# Editing a nanobody against a LytTR family regulator

The starting design was a 123-residue nanobody modelled against strands and loops of a Burkholderiales LytTR family transcriptional regulator, with CDR2 reaching a nearby helix.

Target sequence: MTVRYLIVDDEAPSRANLRLALAAHPDWRLVAECDGTAAARAALAAQDVDVIFLDIQMPAESGLVLAREISRLPAPPLIVFVTAYSEHAIDAFEVHALDYLLKPLNDARLSQAVERIGAMLGQRQREAYGAALRDYVDAGADQAKAALERINVRSVGRIEQILVADILWIESAGNYVELHLAGRTVLHRITLNRLETLLAPDDFLRVHRGVIVRRGEIARLDAVGDGGYRLTLRCGAAVAVSERYLGALKSAM

Starting nanobody: QVQLQESGGGLVQAGGSLRLSCTTSGLTFSVVLLSWFRQAPGEEREFVGAIEWIDGDTDYADSVKGRFTISRDNAKNTFYLQMNSLKTEDTAVYYCAAYQGEEYLRGSVQKYWGQGTQVTVSS

Computed backbone of the complex, before any changes:
Amino acid sequence: MTVRYLIVDDEAPSRANLRLALAAHPDWRLVAECDGTAAARAALAAQDVDVIFLDIQMPAESGLVLAREISRLPAPPLIVFVTAYSEHAIDAFEVHALDYLLKPLNDARLSQAVERIGAMLGQRQREAYGAALRDYVDAGADQAKAALERINVRSVGRIEQILVADILWIESAGNYVELHLAGRTVLHRITLNRLETLLAPDDFLRVHRGVIVRRGEIARLDAVGDGGYRLTLRCGAAVAVSERYLGALKSAM
Amino acid sequence: QVQLQESGGGLVQAGGSLRLSCTTSGLTFSVVLLSWFRQAPGEEREFVGAIEWIDGDTDYADSVKGRFTISRDNAKNTFYLQMNSLKTEDTAVYYCAAYQGEEYLRGSVQKYWGQGTQVTVSS
């Protein structure tokens, strides 16, 4: 099946680099190169497009304005955001399970994106994708004051929405977190510190530099000798408590 | 099915170097992340570093950045932790781990552990 794609980026070298990198994927056909959102709107109105590679930072109009418009379509094309942004800006893409590419391009990351998009197009995952895109564009950086309600997690050929209400406790694994739900664990690329800023403090409590727990999951705190403590959760998990967090934990019990 | 086995641990003097190996079997194309953890006596297991399966990006705990390096050899089903400029506080049992997606549980991963190898750094 031929995948029809659009490139939207105000810089000609960036468009050329992406076009050349995608030449390694013969199933993919370039529909147009656009130097801004106006040209992109025209191309979208004129032709069927399955995928858009969309630069966020463009001088006249941000790519996010176009992304918001696309999110309202009944069957939106898939978007791969292309950015030179710092790793901090990338956390928002990860929380919403959106595809992105960093400049300068990484062939492994591009191939990964191509593979995921092909699987999503083949499995008719556009409804779940549209929801994830709308969540991202509606959140906005300045509007992050509202607590996160959903985390979109990508696997091969699908996006799964994890409700924050279903998360029992969270453990850090570097730039990833283990989200512990009833009967399963989900790995998601976000730092624990960043995720903590997105969670409702009425619902979640940090108990260790590497552990956040749902307040309602706290069942028992036991002293374990030498001044250490261990927290048992209602789900049966046991976690260590760091001295720094002990006061807040005792107050919450 | 999935098995991880560490090797290469031992006694080393402060300032020395040591290379740990983790030999894997049973990993599938759904593997996401390969990691090293360590646990000192009386303490909880802590993250040391990781390598992403697809693109090979690495990540390290602040306490080991610049001294430890993770690499892999897919032909040998092995990934490594090269530890340089070792300090006495690096003394621990080192564990390798793998996170692999579960085919039937959407978004879910299974975490697999090795049995651990002792590293002791003497002053």

Numbering is sequential along each chain and follows no antibody scheme. Binder L33, Y99 and V109 gathered around target L187, while V109 also paired its backbone with that of target T185. In CDR2, E52 formed salt bridges with target R109 and R189, and framework F47 rested on target A173 and G174. All structures and outcomes were computationally predicted, not measured. Each mutant was compared with its parent, the best design up to that point.

## Y104F and G107V

In CDR3, Y104 had no stable target contact, and the G107 backbone hydrogen-bonded to target E160. Relative to the parent, Y104F with G107V was predicted to favor complex formation, and both edits were carried forward.

In a shifted pose, F104 met target V156, while V107 nestled among target V153, E160, I162 and V186 and bonded through its backbone to target R184. Valine plausibly filled a largely hydrophobic patch that glycine could not, although neither edit was tested alone.

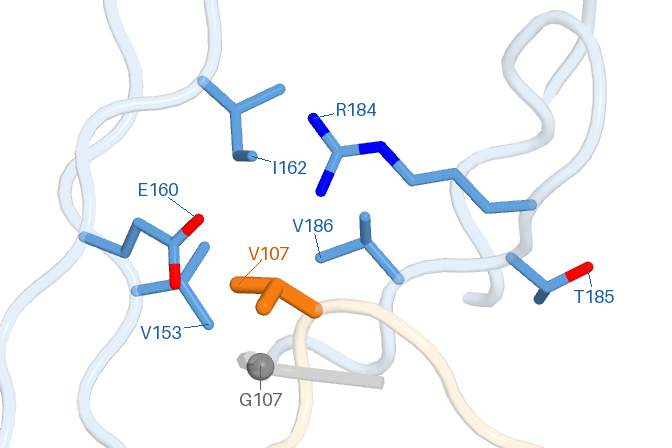
G107V beside target V153, E160, I162 and V186, with the old residue gray, the new orange and the target blue. Only one of the repeated predictions is pictured each time, with dashes for its possible hydrogen bonds; a bond that most other predictions lack is treated as absent in the text.

## E103N and R106F

These CDR3 edits replaced E103, salt-bridged to target R158, and R106, which lay against target L187 and bonded through its backbone to target S155 and L187. The prediction marked this mutant as probably a worse binder.

The pose moved, N103 found no steady partner, and F106 only grazed target R158. Weaker anchoring of the loop by either edit may have been responsible.

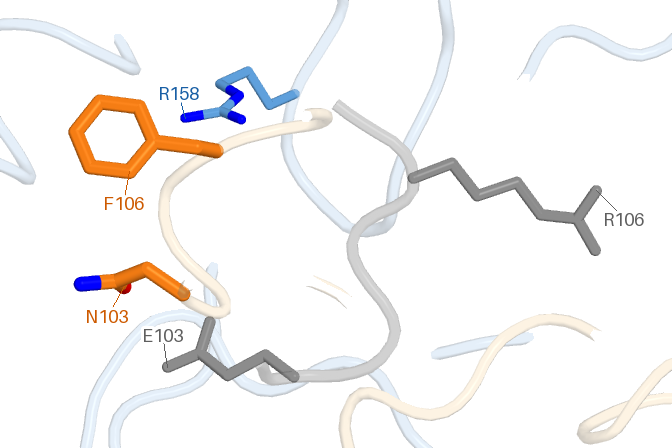
R106F and E103N near target R158, with the parent superimposed on the new pose.

## E52Q and R106F

R106F was next paired with E52Q in CDR2, where the glutamate engaged target Y176 and R189. The computed effect was a looser hold on the target.

The nanobody shifted, and Q52 kept its hydrogen bond to target Y176 but lacked the salt bridge. F106 lay against target E160 without the earlier backbone bonds, again suggesting a displaced CDR3, though E52Q may have contributed.

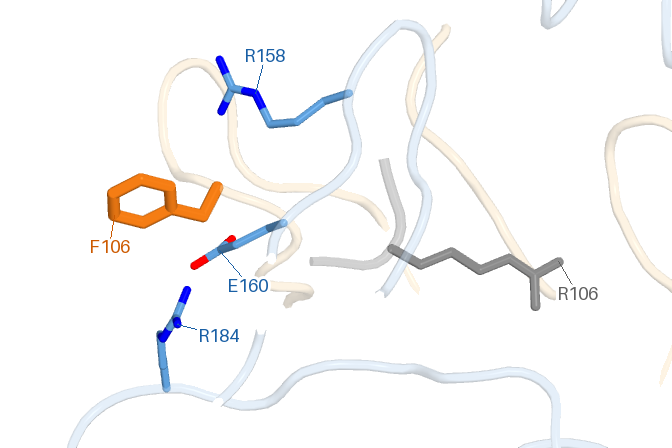
R106F near target R158, E160 and R184, with the parent superimposed on the new pose.

## L33D and Y99F

L33 in CDR1 sat against target Y176 and L187, while Y99 in CDR3 touched the same leucine and hydrogen-bonded to target E178. L33D with Y99F came out a heavy loser for predicted binding.

No reliable pose emerged, so new contacts could not be read. Placing a charge against hydrophobic side chains was probably costly, and removing the tyrosine hydroxyl may also have mattered.

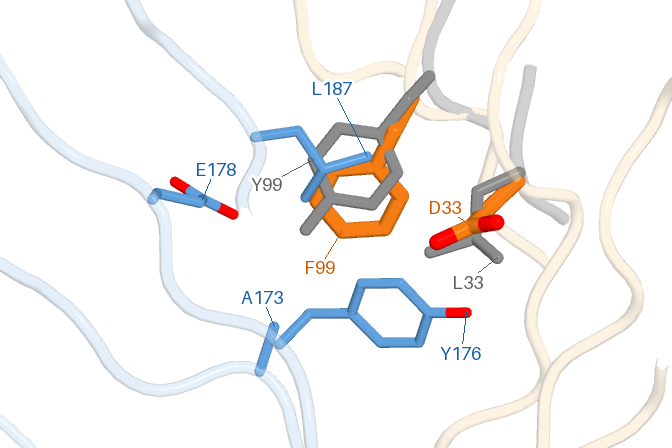
L33D and Y99F laid onto the parent's pose, beside target A173, Y176, E178 and L187.

## D55S and R106F

D55 in CDR2 touched Q112 and formed a salt bridge with R116 on the target helix, while binder R106 lay between target S155 and L187. Introducing D55S and R106F was expected to weaken binding.

In the altered pose, S55 only brushed target Q112, and F106 skimmed target S155, R158 and E160. Every R106F mutant of this parent had lost the backbone bonds at that position, which implicated the phenylalanine without isolating it.

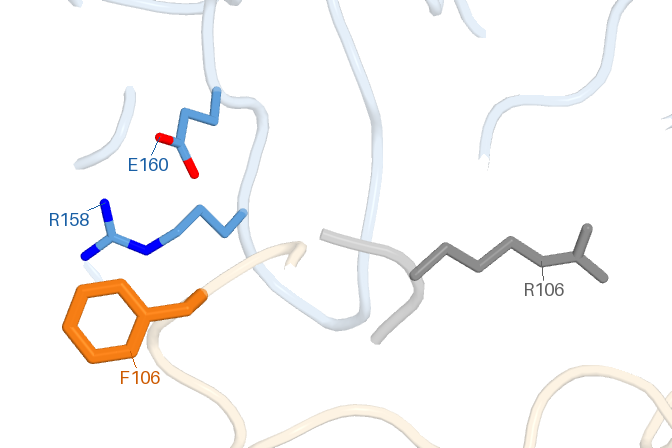
R106F near target R158 and E160, with the parent superimposed on the new pose.

## E103L and V109D

Within CDR3, E103 paired with target R158, and V109 ran alongside target T185 and L187. E103L with V109D yielded a binder predicted to grip far less firmly than the parent.

The mutant could not be placed with confidence. Aspartate is costly to bury and poorly suited to strand pairing, so V109D seemed the likelier cause, although the edits were not separated.

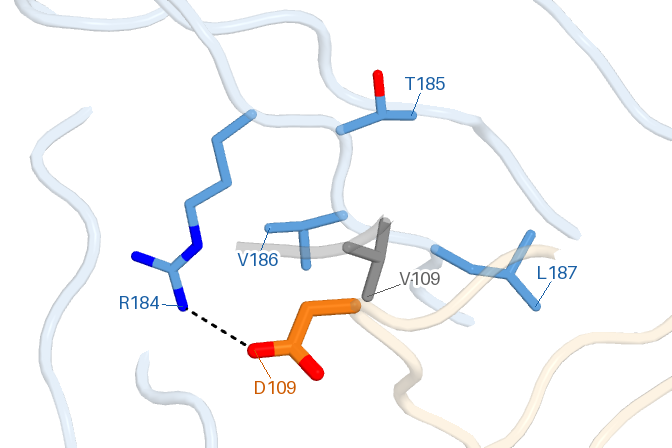
V109D beside target R184, T185, V186 and L187.

## D55Y and L105Y

Tyrosines replaced D55, which met target Q112 and R116, and CDR3 residue L105, which leaned on target R158. Relative to the parent, the pair seemed in the model to disfavor complex formation.

The pose changed, leaving Y55 without a stable partner and Y105 in marginal contact with target S155 and V156. One or both rings may have been too bulky for the earlier arrangement.

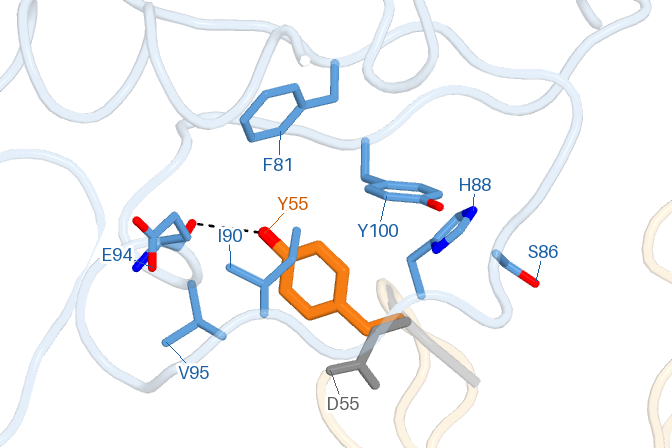
D55Y with target F81, H88, I90 and Y100, the parent superimposed on the new pose.

## F104G and L105S

These edits shrank neighboring CDR3 residues, F104 against target V156 and L105 against target R158. The mutant was computed to be probably a better binder, and it became the parent.

G104 made a backbone-to-backbone hydrogen bond with target V156, S105 bonded to target E160, and the backbone of binder E103 reached target R158. Flexible glycine and small, polar serine may together have let the loop settle closer.

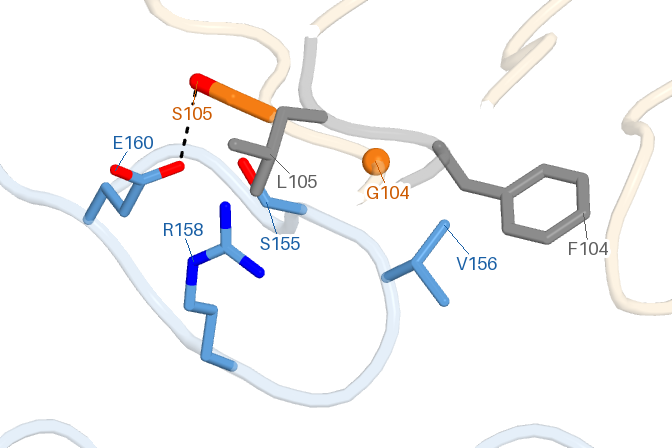
F104G and L105S beside target S155, V156, R158 and E160.

## D57P and S105F

D57 in CDR2 formed salt bridges with target R109 and R189 and touched target Q112, while S105 bonded to target E160. With D57P and S105F, the modelled hold was far looser.

P57 scarcely reached target R189, F105 rested on target R158, and binder D55 lost its salt bridge to target R116. Proline may have distorted CDR2, or renewed bulk may have crowded CDR3.

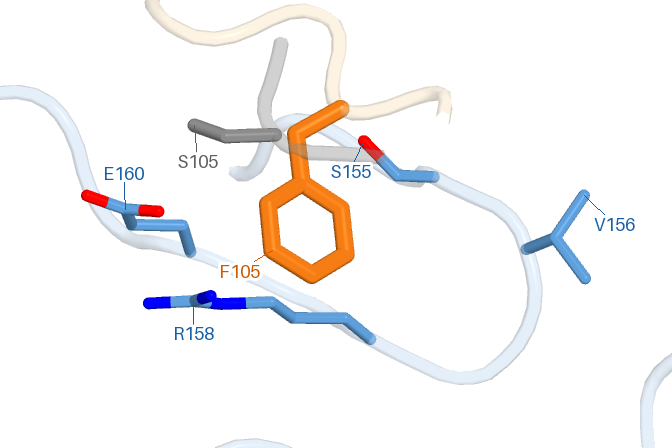
S105F beside target S155, V156, R158 and E160.

## E52Q and E103N

Amides replaced E52, which engaged target Y176 and R189, and E103, whose backbone bonded to target R158. The pair counted as a loser for predicted binding.

N103 preserved the backbone bond, whereas Q52 made only glancing contact with its former partners, and binder D59 now bonded to target Y176. This pointed tentatively to position 52, where both glutamine-bearing mutants had fared worse.

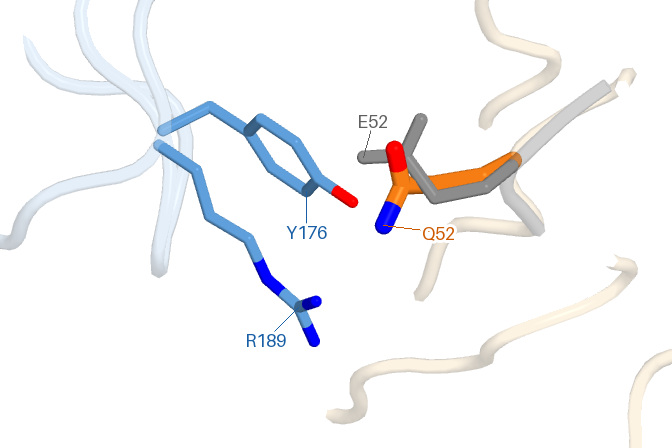
E52Q beside target Y176 and R189.

## D55S and R106F with G104 and S105

In the current parent, D55 contacted target Q112 and R116, and R106 engaged target V153, R154, S155 and L187. If D55S and R106F were introduced here, binding was predicted to stay about the same, and the parent was retained.

S55 lost the salt bridge, but binder D57 picked up target R116. F106 lay against target R154, S155 and L187 and kept the backbone bonds, although binder S105 released target E160. Since the same edits had been harmful earlier, the remodelled loop apparently accommodated them better.

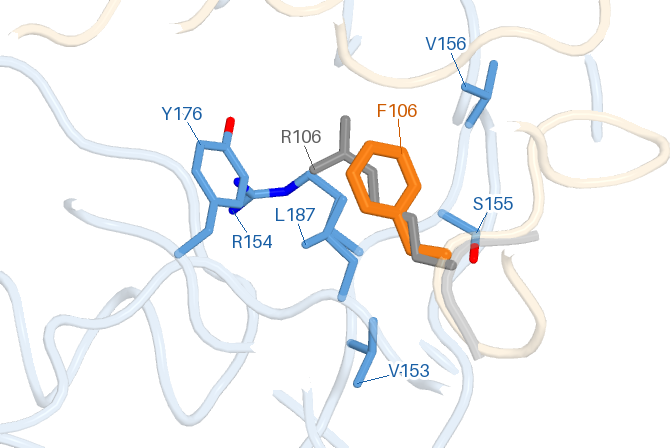
R106F among target V153, R154, S155 and L187.

## F29S and D55S

Serines replaced F29 in CDR1, which had no lasting target contact, and D55, beside target Q112 and R116. The resulting binder was expected to grip as firmly as the parent and was not adopted.

Neither serine held the target steadily. Binder G104 lost its bond to target V156, while binder E103 gained a salt bridge to target R158. The D55 contacts appeared dispensable in this parent.

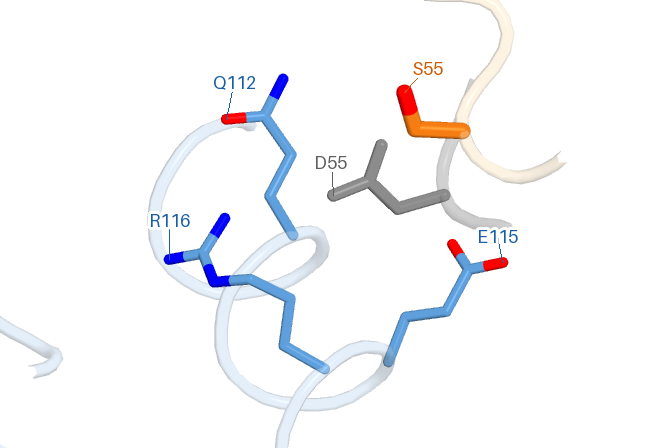
D55S near target Q112, E115 and R116.

## I54H and D57Q

In CDR2, I54 lightly touched target E115, A119 and V156, and D57 paired with target R109 and R189. I54H with D57Q seemed to leave predicted complex formation unaffected, so the parent stood.

H54 settled against target E115 and A119, bonding to the former's backbone, and Q57 stayed on target Q112. The salt bridges from binder positions 52 and 57 disappeared. Either they contributed little or the histidine compensated.

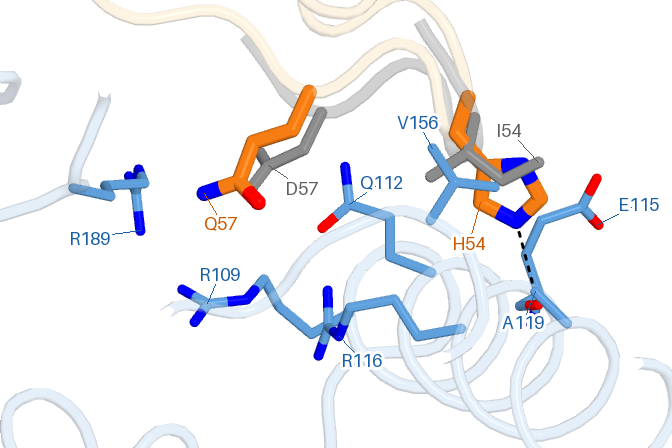
I54H and D57Q near target R109, Q112, E115, A119 and R189.

## V31I and S108N

V31 in CDR1 had no consistent partner, and S108 in CDR3 only skirted target R184 and T185. By prediction, V31I with S108N was probably a neutral change, and it was not kept.

Contacts were essentially unchanged, presumably because both side chains were peripheral.

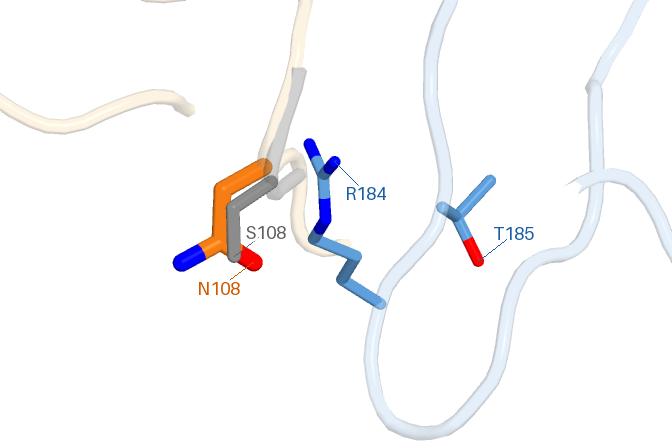
S108N near target R184 and T185.

## W53V and R106F

W53 in CDR2 made no steady contact, whereas R106 spanned target V153, R154, S155 and L187. With W53V and R106F, the computed hold was neither tighter nor looser, and the parent remained.

V53 stayed disengaged, and binder F37 and S105 lost their contacts. F106 again preserved the backbone bonds, suggesting that these mattered more than the arginine's charge.

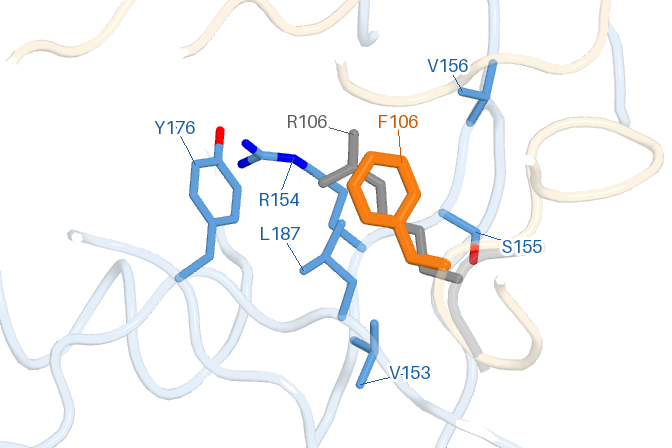
R106F among target R154, S155, Y176 and L187.

## The best design and what the target favored

The best design came from the F104G and L105S mutant and differed from the start by Y104G, L105S and G107V. Its interface was confidently modelled, and its predicted binding was far better than the starting design's.

Final nanobody: QVQLQESGGGLVQAGGSLRLSCTTSGLTFSVVLLSWFRQAPGEEREFVGAIEWIDGDTDYADSVKGRFTISRDNAKNTFYLQMNSLKTEDTAVYYCAAYQGEEGSRVSVQKYWGQGTQVTVSS

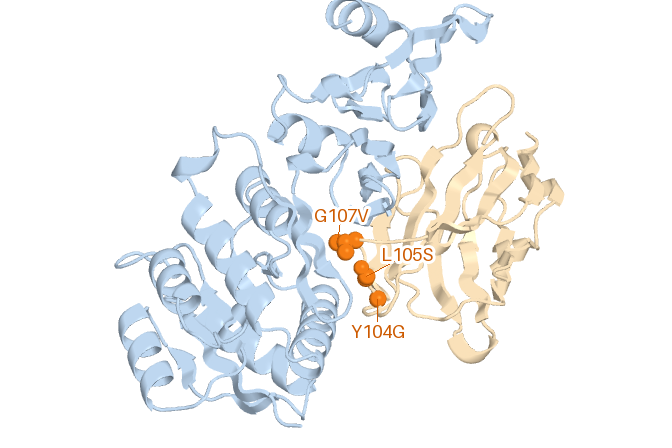
The final complex, with the target pale blue, the binder pale orange and side chains differing from the start as orange spheres.

The predictions favored a CDR3 lying close along the target's strands, with small residues at binder positions 104 and 105, valine at 107 against target V153, I162 and V186, and backbone hydrogen bonds from binder positions 106 and 109. Position 106 accepted arginine or phenylalanine when those bonds survived. They also favored retaining binder L33, Y99 and V109 around target L187, and binder E52 against target Y176. Binder positions 29, 31, 53 and 108 tolerated the edits tried, and the final parent also accepted D55S, or I54H with D57Q.

The changes to avoid, by prediction, were aspartate at binder position 33 or 109, proline at 57 and aromatic bulk at 105. Because every edit was made in a pair, these single-position preferences remained inferences.